Engineer: The target is a thioredoxin domain-containing protein from Chloropicon, possibly just one domain of it: MRAPFVFPFLGGRFGKGQGRERPAPSSRGASARQLAIALADDSRCTLLSFYSPNCKLCGRIGHQVEELVEEQESHWLNLVRLNVEDEIWTPEVSYYSISYVPCLLLLDRKNRARAKSGVPKSQKVVEESLHDMLVEGRKRFGRKRASG

The starting design is a 94-residue minibinder: QSPTISLEEFYKDLLNAENLPPERQVEFAKVLLESLFGDYLSEEEIEEILKKIKELIKEGKSFEEIAKEISKKVREILKKNGYENLISESFEEQ

Computed backbone of the complex, before any changes:
């Protein structure tokens, strides 16, 4: 019943109406539309990765998170990167109380916030938080409701 | 195969906005309406629906109630536009 979230009208636009530049994906972060597509996918949870381009730890962690999710977690988890310096994310920063970067926030398939990484005292602390979030998240929320 | 319109899918998907910040709830609904109904609703009709969603949020309605009312409104507009026969939950009880 649930097909991939395919937008015929996005196809008709060819992505043409959004950005005029050709950004590197990892440095630009998601658009509001890309976030909405991930949040509408009820077959997967969503990992929000809050970052700033001016944060070196964010850069190192961001590459690790992207690689790990793509290789091992994409069957249950969508990754969306939110550039906290982009004003379009002010609602999320406020609503989820994001006061530091890098910050990882796990939403379940109903988009409820279930886990949030702690203060990023070091790269190792953030890596341990990520690992713990993914292990527990996969165990608790990683199965599709219907596929059991 | 004739395309079909699933109001049940729309209802369930709109409920996924329940736990988002208010500003994101409206943007999510816009994306969903364009995705599911862009071939059947004008831009003006989509904006009318979004205006109603904003009003219901402001009134403090639950998202279950919002999704129900908005699904009803979408059905009414689809009927007016001649698309009632495409709505997937319809079938013969003959």
């Amino acid at each position: 019943m649930r097909a991939p979230f395919v937008f015929p009208f996005l196809g008709g636009r060819f992505g043409k109406g959004q950005g005029r530049e050709r950004p590197a994906p990892s440095s630009r972060g998601a658009s509001a539309r890309q976030l909405a597509i991930a949040l509408a996918d009820d077959s997967r949870c969503t990992l929000l990765s809050f970052y700033s381009p001016n944060c070196k730890l964010c850069g190192r962690i961001g590459h690790q998170v992207e690689e790990l999710v793509e290789e091992q977690e994409s069957h249950w988890l969508n990754l969306v990167r939110l550039n906290v310096e982009d004003e379009i994310w002010t609602p999320e920063v406020s609503y989820y109380s994001i006061s530091y970067v890098p910050c990882l926030l796990l939403l379940d398939r109903k988009n409820r916030a279930r886990a949030k990484s702690g203060v990023p005292k070091s790269q190792k602390v953030v890596e341990e938080s990520l690992h713990d979030m993914l292990v527990e998240g996969r165990k608790r929320f990683g199965r599709k409701r219907a596929s059991g | 195969q004739s395309p079909t319109i699933s109001l049940e899918e729309f209802y369930k998907d709109l409920l996924n906005a329940e736990n988002l910040p208010p500003e994101r709830q409206v943007e999510f609904a816009k994306v969903l309406l364009e995705s599911l109904f862009g071939d059947y609703l004008s831009e003006e009709e989509i904006e009318e629906i979004l205006k109603k969603i904003k009003e219901l949020i402001k009134e403090g309605k639950s998202f279950e109630e919002i999704a129900k009312e908005i699904s009803k409104k979408v059905r009414e507009i689809l009927k007016k536009n001649g698309y009632e026969n495409l709505i997937s939950e319809s079938f013969e009880e003959q």

Where do they meet?

Analyst: The complexes are computed models, and the binding outcomes are predictions drawn from them, with nothing measured. The binder's second helix lies along the target's helical stretch from Ala32 to Ala40. The start of that binder helix, the preceding loop and the end of the first helix also reach the target's Ile88 to Tyr95 region and its loop at Lys110 to Arg112.

Engineer: In the binder's second helix, Glu27 rests against target Ala32, and Val31 against target Arg33 and Ala36. What would you expect E27D with V31F to do to binding?

Analyst: Probably weaken it. The binder shifts, with Asp27 only grazing target Ala32 and Phe31 lying on target Ala36, Ile37 and Ala40. Either the shorter acid or the bulkier ring could be responsible. The starting sequence remains the working design.

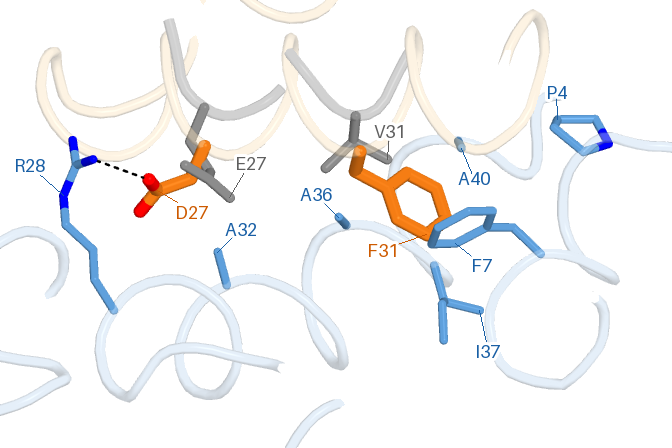
E27D and V31F near target Ala32, Ala36, Ile37 and Ala40, with old side chains gray, new ones orange and target residues blue. These views use one predicted model apiece and draw its polar contacts as dashes; the description keeps to bonds found in a majority of the models.

Engineer: Binder Leu20, in the loop, touches target Leu39 and Asn111, while binder Glu23 touches target Pro91. How would you characterise L20F with E23D?

Analyst: Very unfavourable: predicted binding suffers greatly. Both new residues keep those partners, but binder Asn16 loses its backbone hydrogen bond to target Asn111, and binder Val31 leaves target Arg33. The larger ring may disturb the fit, though the edits aren't separated here.

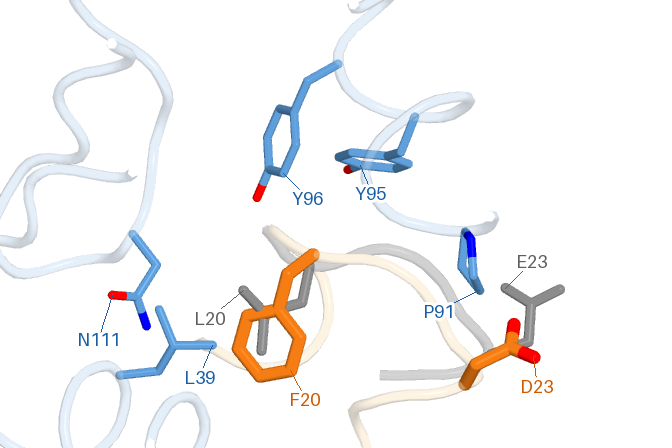
L20F and E23D beside target Leu39, Pro91 and Asn111.

Engineer: Take V31F, at that contact with target Arg33 and Ala36, together with G38F, at a binder loop position with no lasting contact. Is this variant a stronger binder?

Analyst: No, it's predicted to be weaker. The binder moves, putting Phe31 against target Gly29, Ala30 and Arg33, and Phe38 along target Arg20 to Pro23. Binder Arg24 leaves target Trp89, and binder Glu34 loses its salt bridge to target Arg33. The new contacts apparently don't repay those losses.

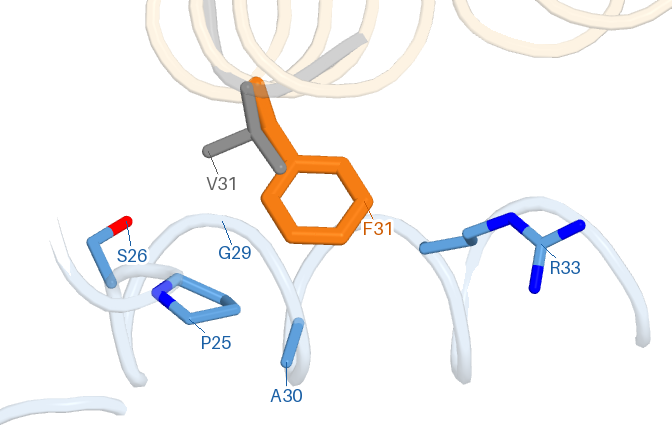
V31F with the old binder overlaid on the new pose, near target Gly29, Ala30 and Arg33.

Engineer: Binder Leu32, in the second helix, has no regular partner on the target. What should L32Y do, if anything?

Analyst: Probably weaken binding. The tyrosine touches target Ala40 and hydrogen-bonds to its backbone, so the contacts don't explain the predicted decline.

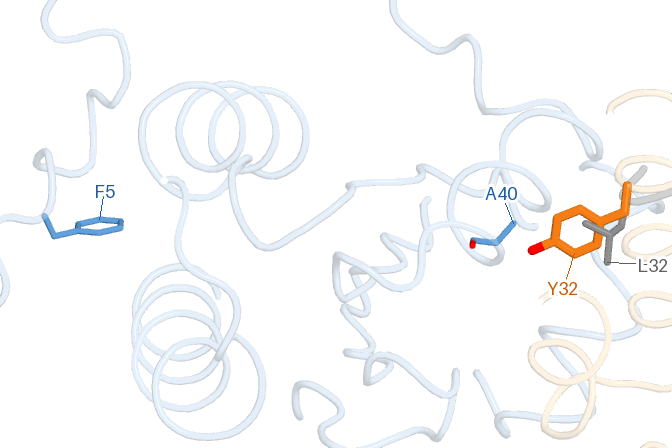
L32Y near target Phe5 and Ala40.

Engineer: Back to binder Leu20, against target Leu39 and Asn111. What is the effect of L20Y alone?

Analyst: Strongly unfavourable for predicted binding, and the binder can't be placed reliably. Alongside the phenylalanine variant, this suggests a space that suits leucine's branched side chain better than a large, flat ring.

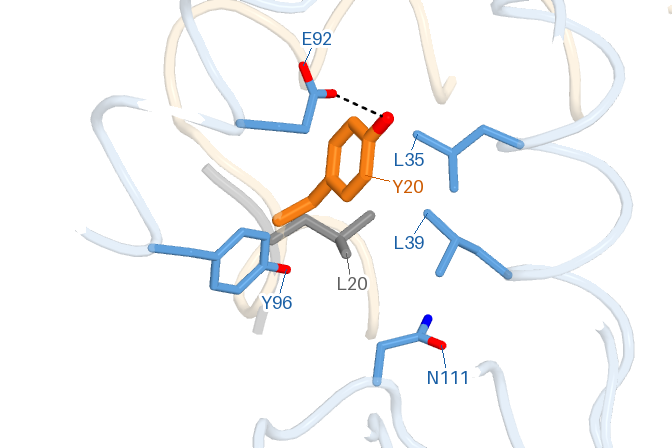
L20Y among target Leu35, Leu39, Glu92, Tyr96 and Asn111.

Engineer: Asn16, in the binder's first helix, makes a backbone hydrogen bond to target Asn111. Does N16L bind more strongly?

Analyst: No, it's predicted to be far weaker, with no dependable bound arrangement. A backbone bond needn't require asparagine, so the trouble may be a bulky, greasy group beside the target's polar loop.

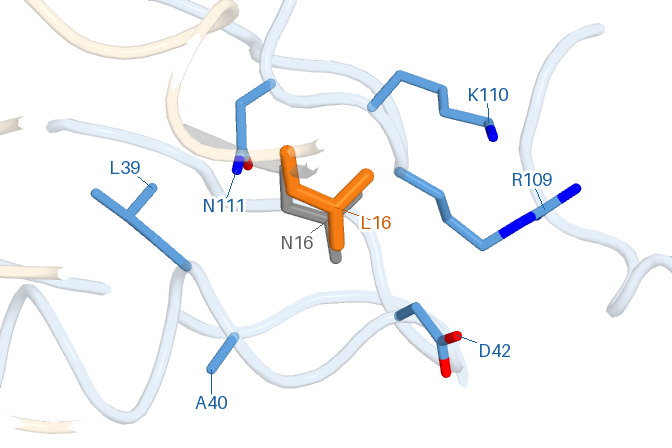
N16L overlaid on the earlier design's pose, near target Asp42, Lys110 and Asn111.

Engineer: Binder Arg24, early in the second helix, hydrogen-bonds to the target's Ile88 backbone, lies against its Trp89 and forms a salt bridge with its Glu92. What do you expect from R24Q?

Analyst: Probably much weaker binding. No convincing complex emerges. Glutamine is shorter and neutral, so it cannot form the salt bridge and may not reach the other partners.

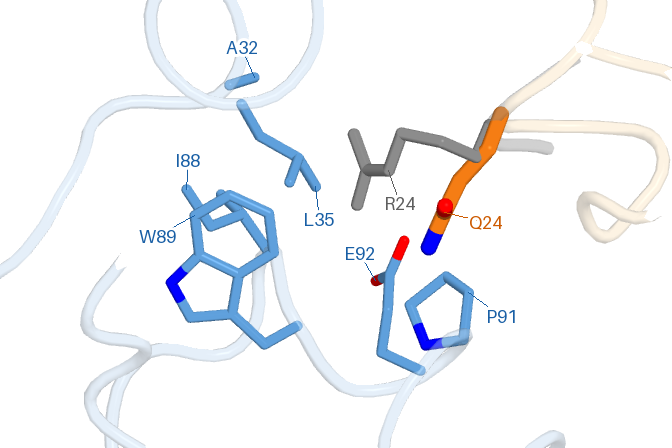
R24Q overlaid on the earlier design's pose, beside target Ile88, Trp89 and Glu92.

Engineer: R24K keeps a positive charge at that same contact. Characterise its effect.

Analyst: Highly unfavourable: computed binding falls sharply, and the placement is again uncertain. Charge alone seems insufficient. Arginine's flat guanidinium group can donate hydrogen bonds in several directions while lying against a neighbour, which lysine probably can't reproduce here.

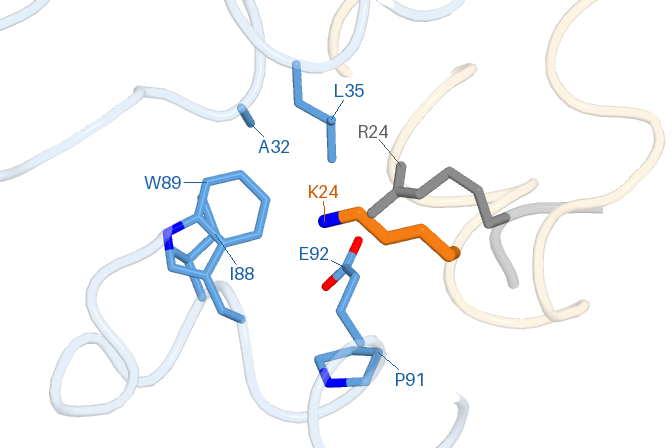
R24K beside target Ile88, Trp89 and Glu92.

Engineer: Binder Glu23, near the start of the second helix, leans on target Pro91. Is E23A stronger?

Analyst: No, it's predicted to bind about as well. Alanine still touches that proline, so the acid group looks dispensable. The edit isn't kept.

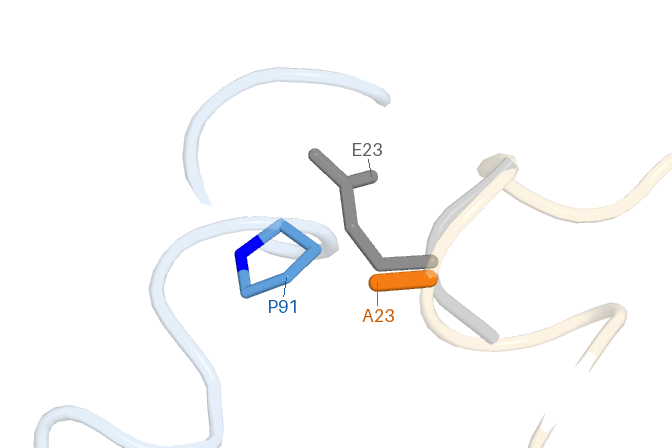
E23A beside target Pro91.

Engineer: What would N16G do, at the binder position whose backbone bonds to target Asn111?

Analyst: Probably nothing to predicted binding. Glycine preserves the bond, supporting the idea that the backbone matters here and leucine's side chain interferes. The working design stays unchanged.

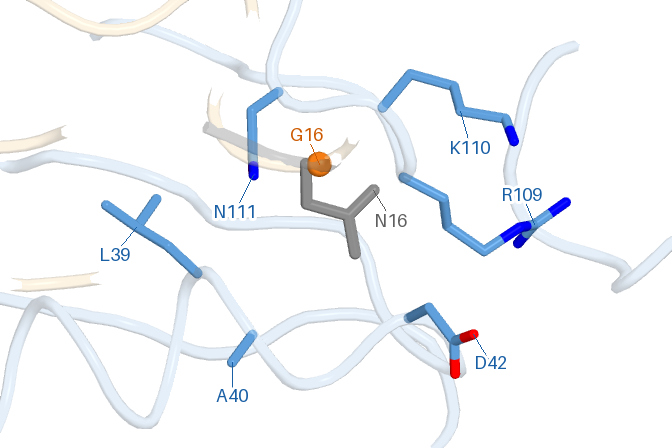
N16G near target Asp42, Lys110 and Asn111.

Engineer: Glu34, in the binder's second helix, forms a salt bridge with target Arg33. How does E34M affect binding?

Analyst: Very unfavourably, by prediction. Methionine finds no lasting contact and the binder repositions. The charge pair probably helps hold this end of the helix in place.

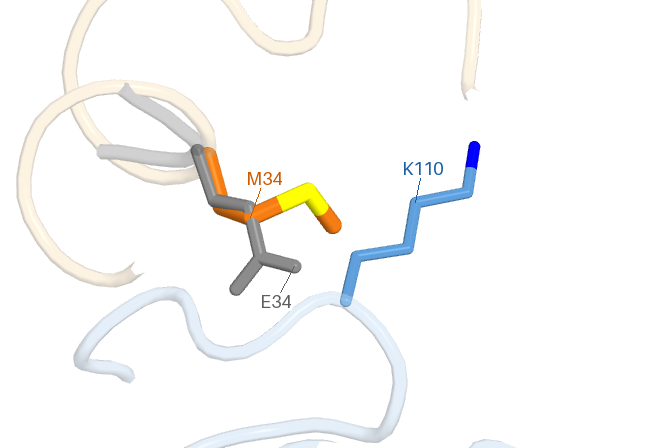
E34M with the old binder overlaid on the new pose, showing target Lys110.

Engineer: R24K with E34W changes both the binder arginine at target Ile88, Trp89 and Glu92, and the binder glutamate at target Arg33. Is that stronger?

Analyst: No, it's predicted to be much weaker, without a trustworthy placement. R24K alone is already that damaging, so this says little about tryptophan.

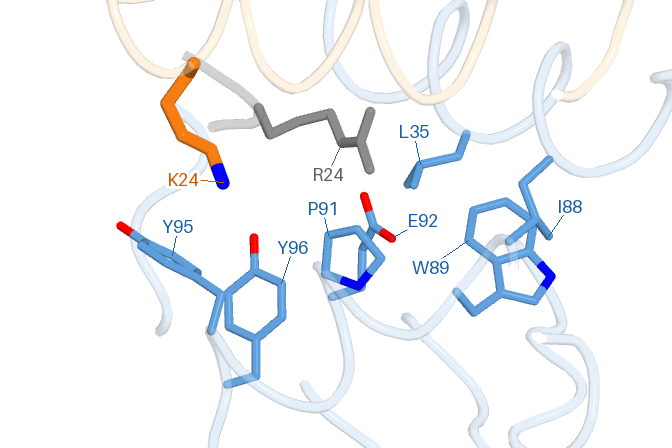
R24K in the paired variant, near target Ile88, Trp89 and Glu92.

Engineer: Binder Glu9, in the first helix, and binder Asp39, in a loop, make no consistent target contact. What would you expect of E9R with D39S?

Analyst: Probably no real change in modelled binding. Neither replacement engages the target, which may be why the charge changes matter so little. Neither is carried forward.

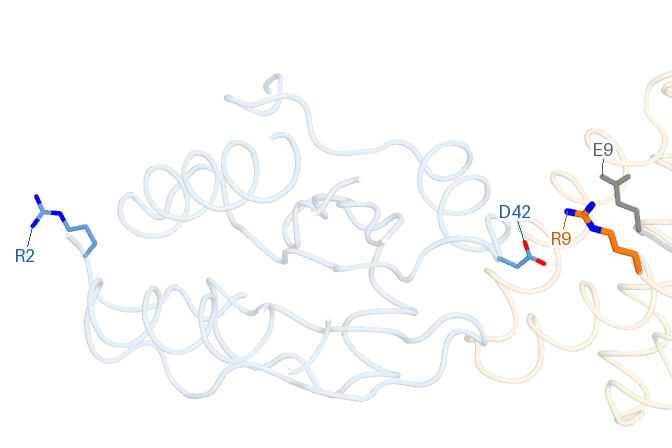
E9R with target Arg2 and Asp42.

Engineer: Phe28, in the binder's second helix, sits against target Ala36, Leu39 and Ala40. How would you describe the effect of F28Y?

Analyst: Favourable: predicted binding improves, and F28Y joins the working design. Tyrosine stays on target Leu39 and Ala40 but leaves Ala36. Binder Asn19 now touches target Asn111, and binder Leu32 target Ala40, although binder Val31 leaves target Arg33 and binder Glu9 nears the like-charged target Asp42. The ring may preserve the hydrophobic fit while subtly reseating the interface; no hydrogen bond from its hydroxyl explains the gain.

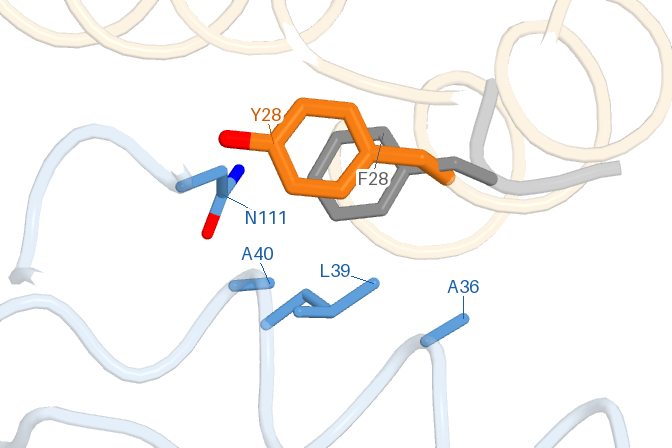
F28Y beside target Ala36, Leu39, Ala40 and Asn111.

Engineer: Binder Lys30 and Ser35, in the same helix, lack stable target contacts. Does adding K30E and S35K give a stronger binder?

Analyst: Yes, it's predicted to be stronger, and both edits are kept. Binder Lys35 hydrogen-bonds to the backbone of target Ala40, while Glu30 stays off the target. Binder Glu27 picks up contact with target Ala32, and binder Leu32 leaves target Ala40. Lysine's reach and charge may suit this helix end beside target Asp41 and Asp42, but neither edit can take sole credit.

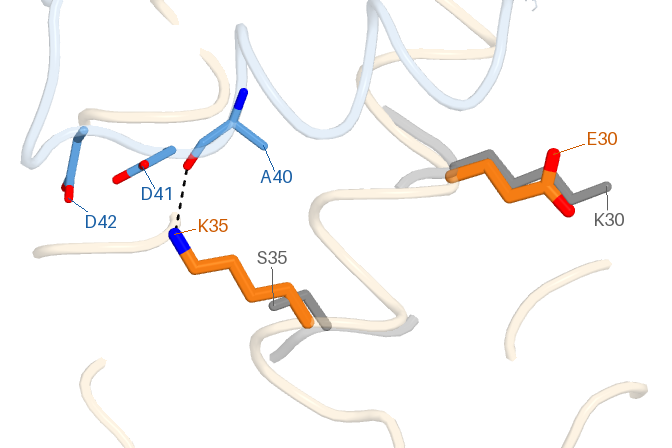
K30E and S35K with target Ala40, Asp41 and Asp42.

Engineer: Which design comes out best overall?

Analyst: The one carrying F28Y, K30E and S35K, with a confidently modelled interface and far better predicted binding than the start: QSPTISLEEFYKDLLNAENLPPERQVEYAEVLLEKLFGDYLSEEEIEEILKKIKELIKEGKSFEEIAKEISKKVREILKKNGYENLISESFEEQ

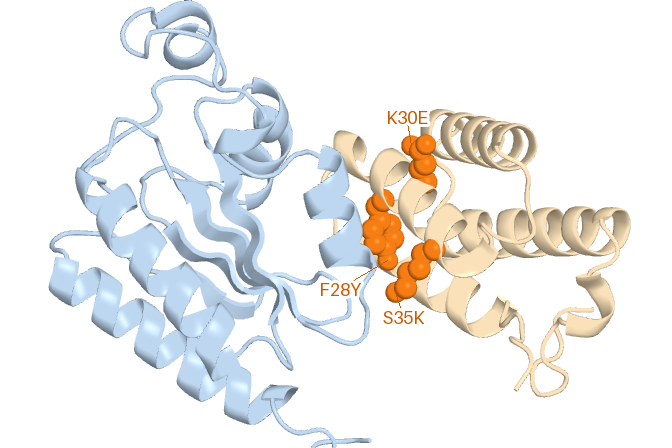
The final complex, with the target pale blue, the binder pale orange and the side chains changed by F28Y, K30E and S35K as orange spheres.

Engineer: So what does this target want from a binder?

Analyst: The predictions favour a hydrophobic centre flanked by charged anchors. Binder position 24 wants arginine for target Ile88, Trp89 and Glu92, and position 34 wants glutamate for target Arg33. Between them, the favoured binder residues are Leu20 and Tyr28 around target Leu39, and compact Val31 against target Ala36. Binder Lys35, reaching the target's Ala40 backbone, is favoured in company with Glu30. Binder positions 16 and 23 tolerate glycine and alanine, respectively.

They argue against replacing binder Arg24, even with lysine, swapping Glu34 for a hydrophobic residue, or putting leucine at 16. Variants with new aromatic rings at binder 20, 31, 32 or 38 also fare worse, though 31 and 38 change only in paired edits. Extra contacts alone don't ensure better predicted binding.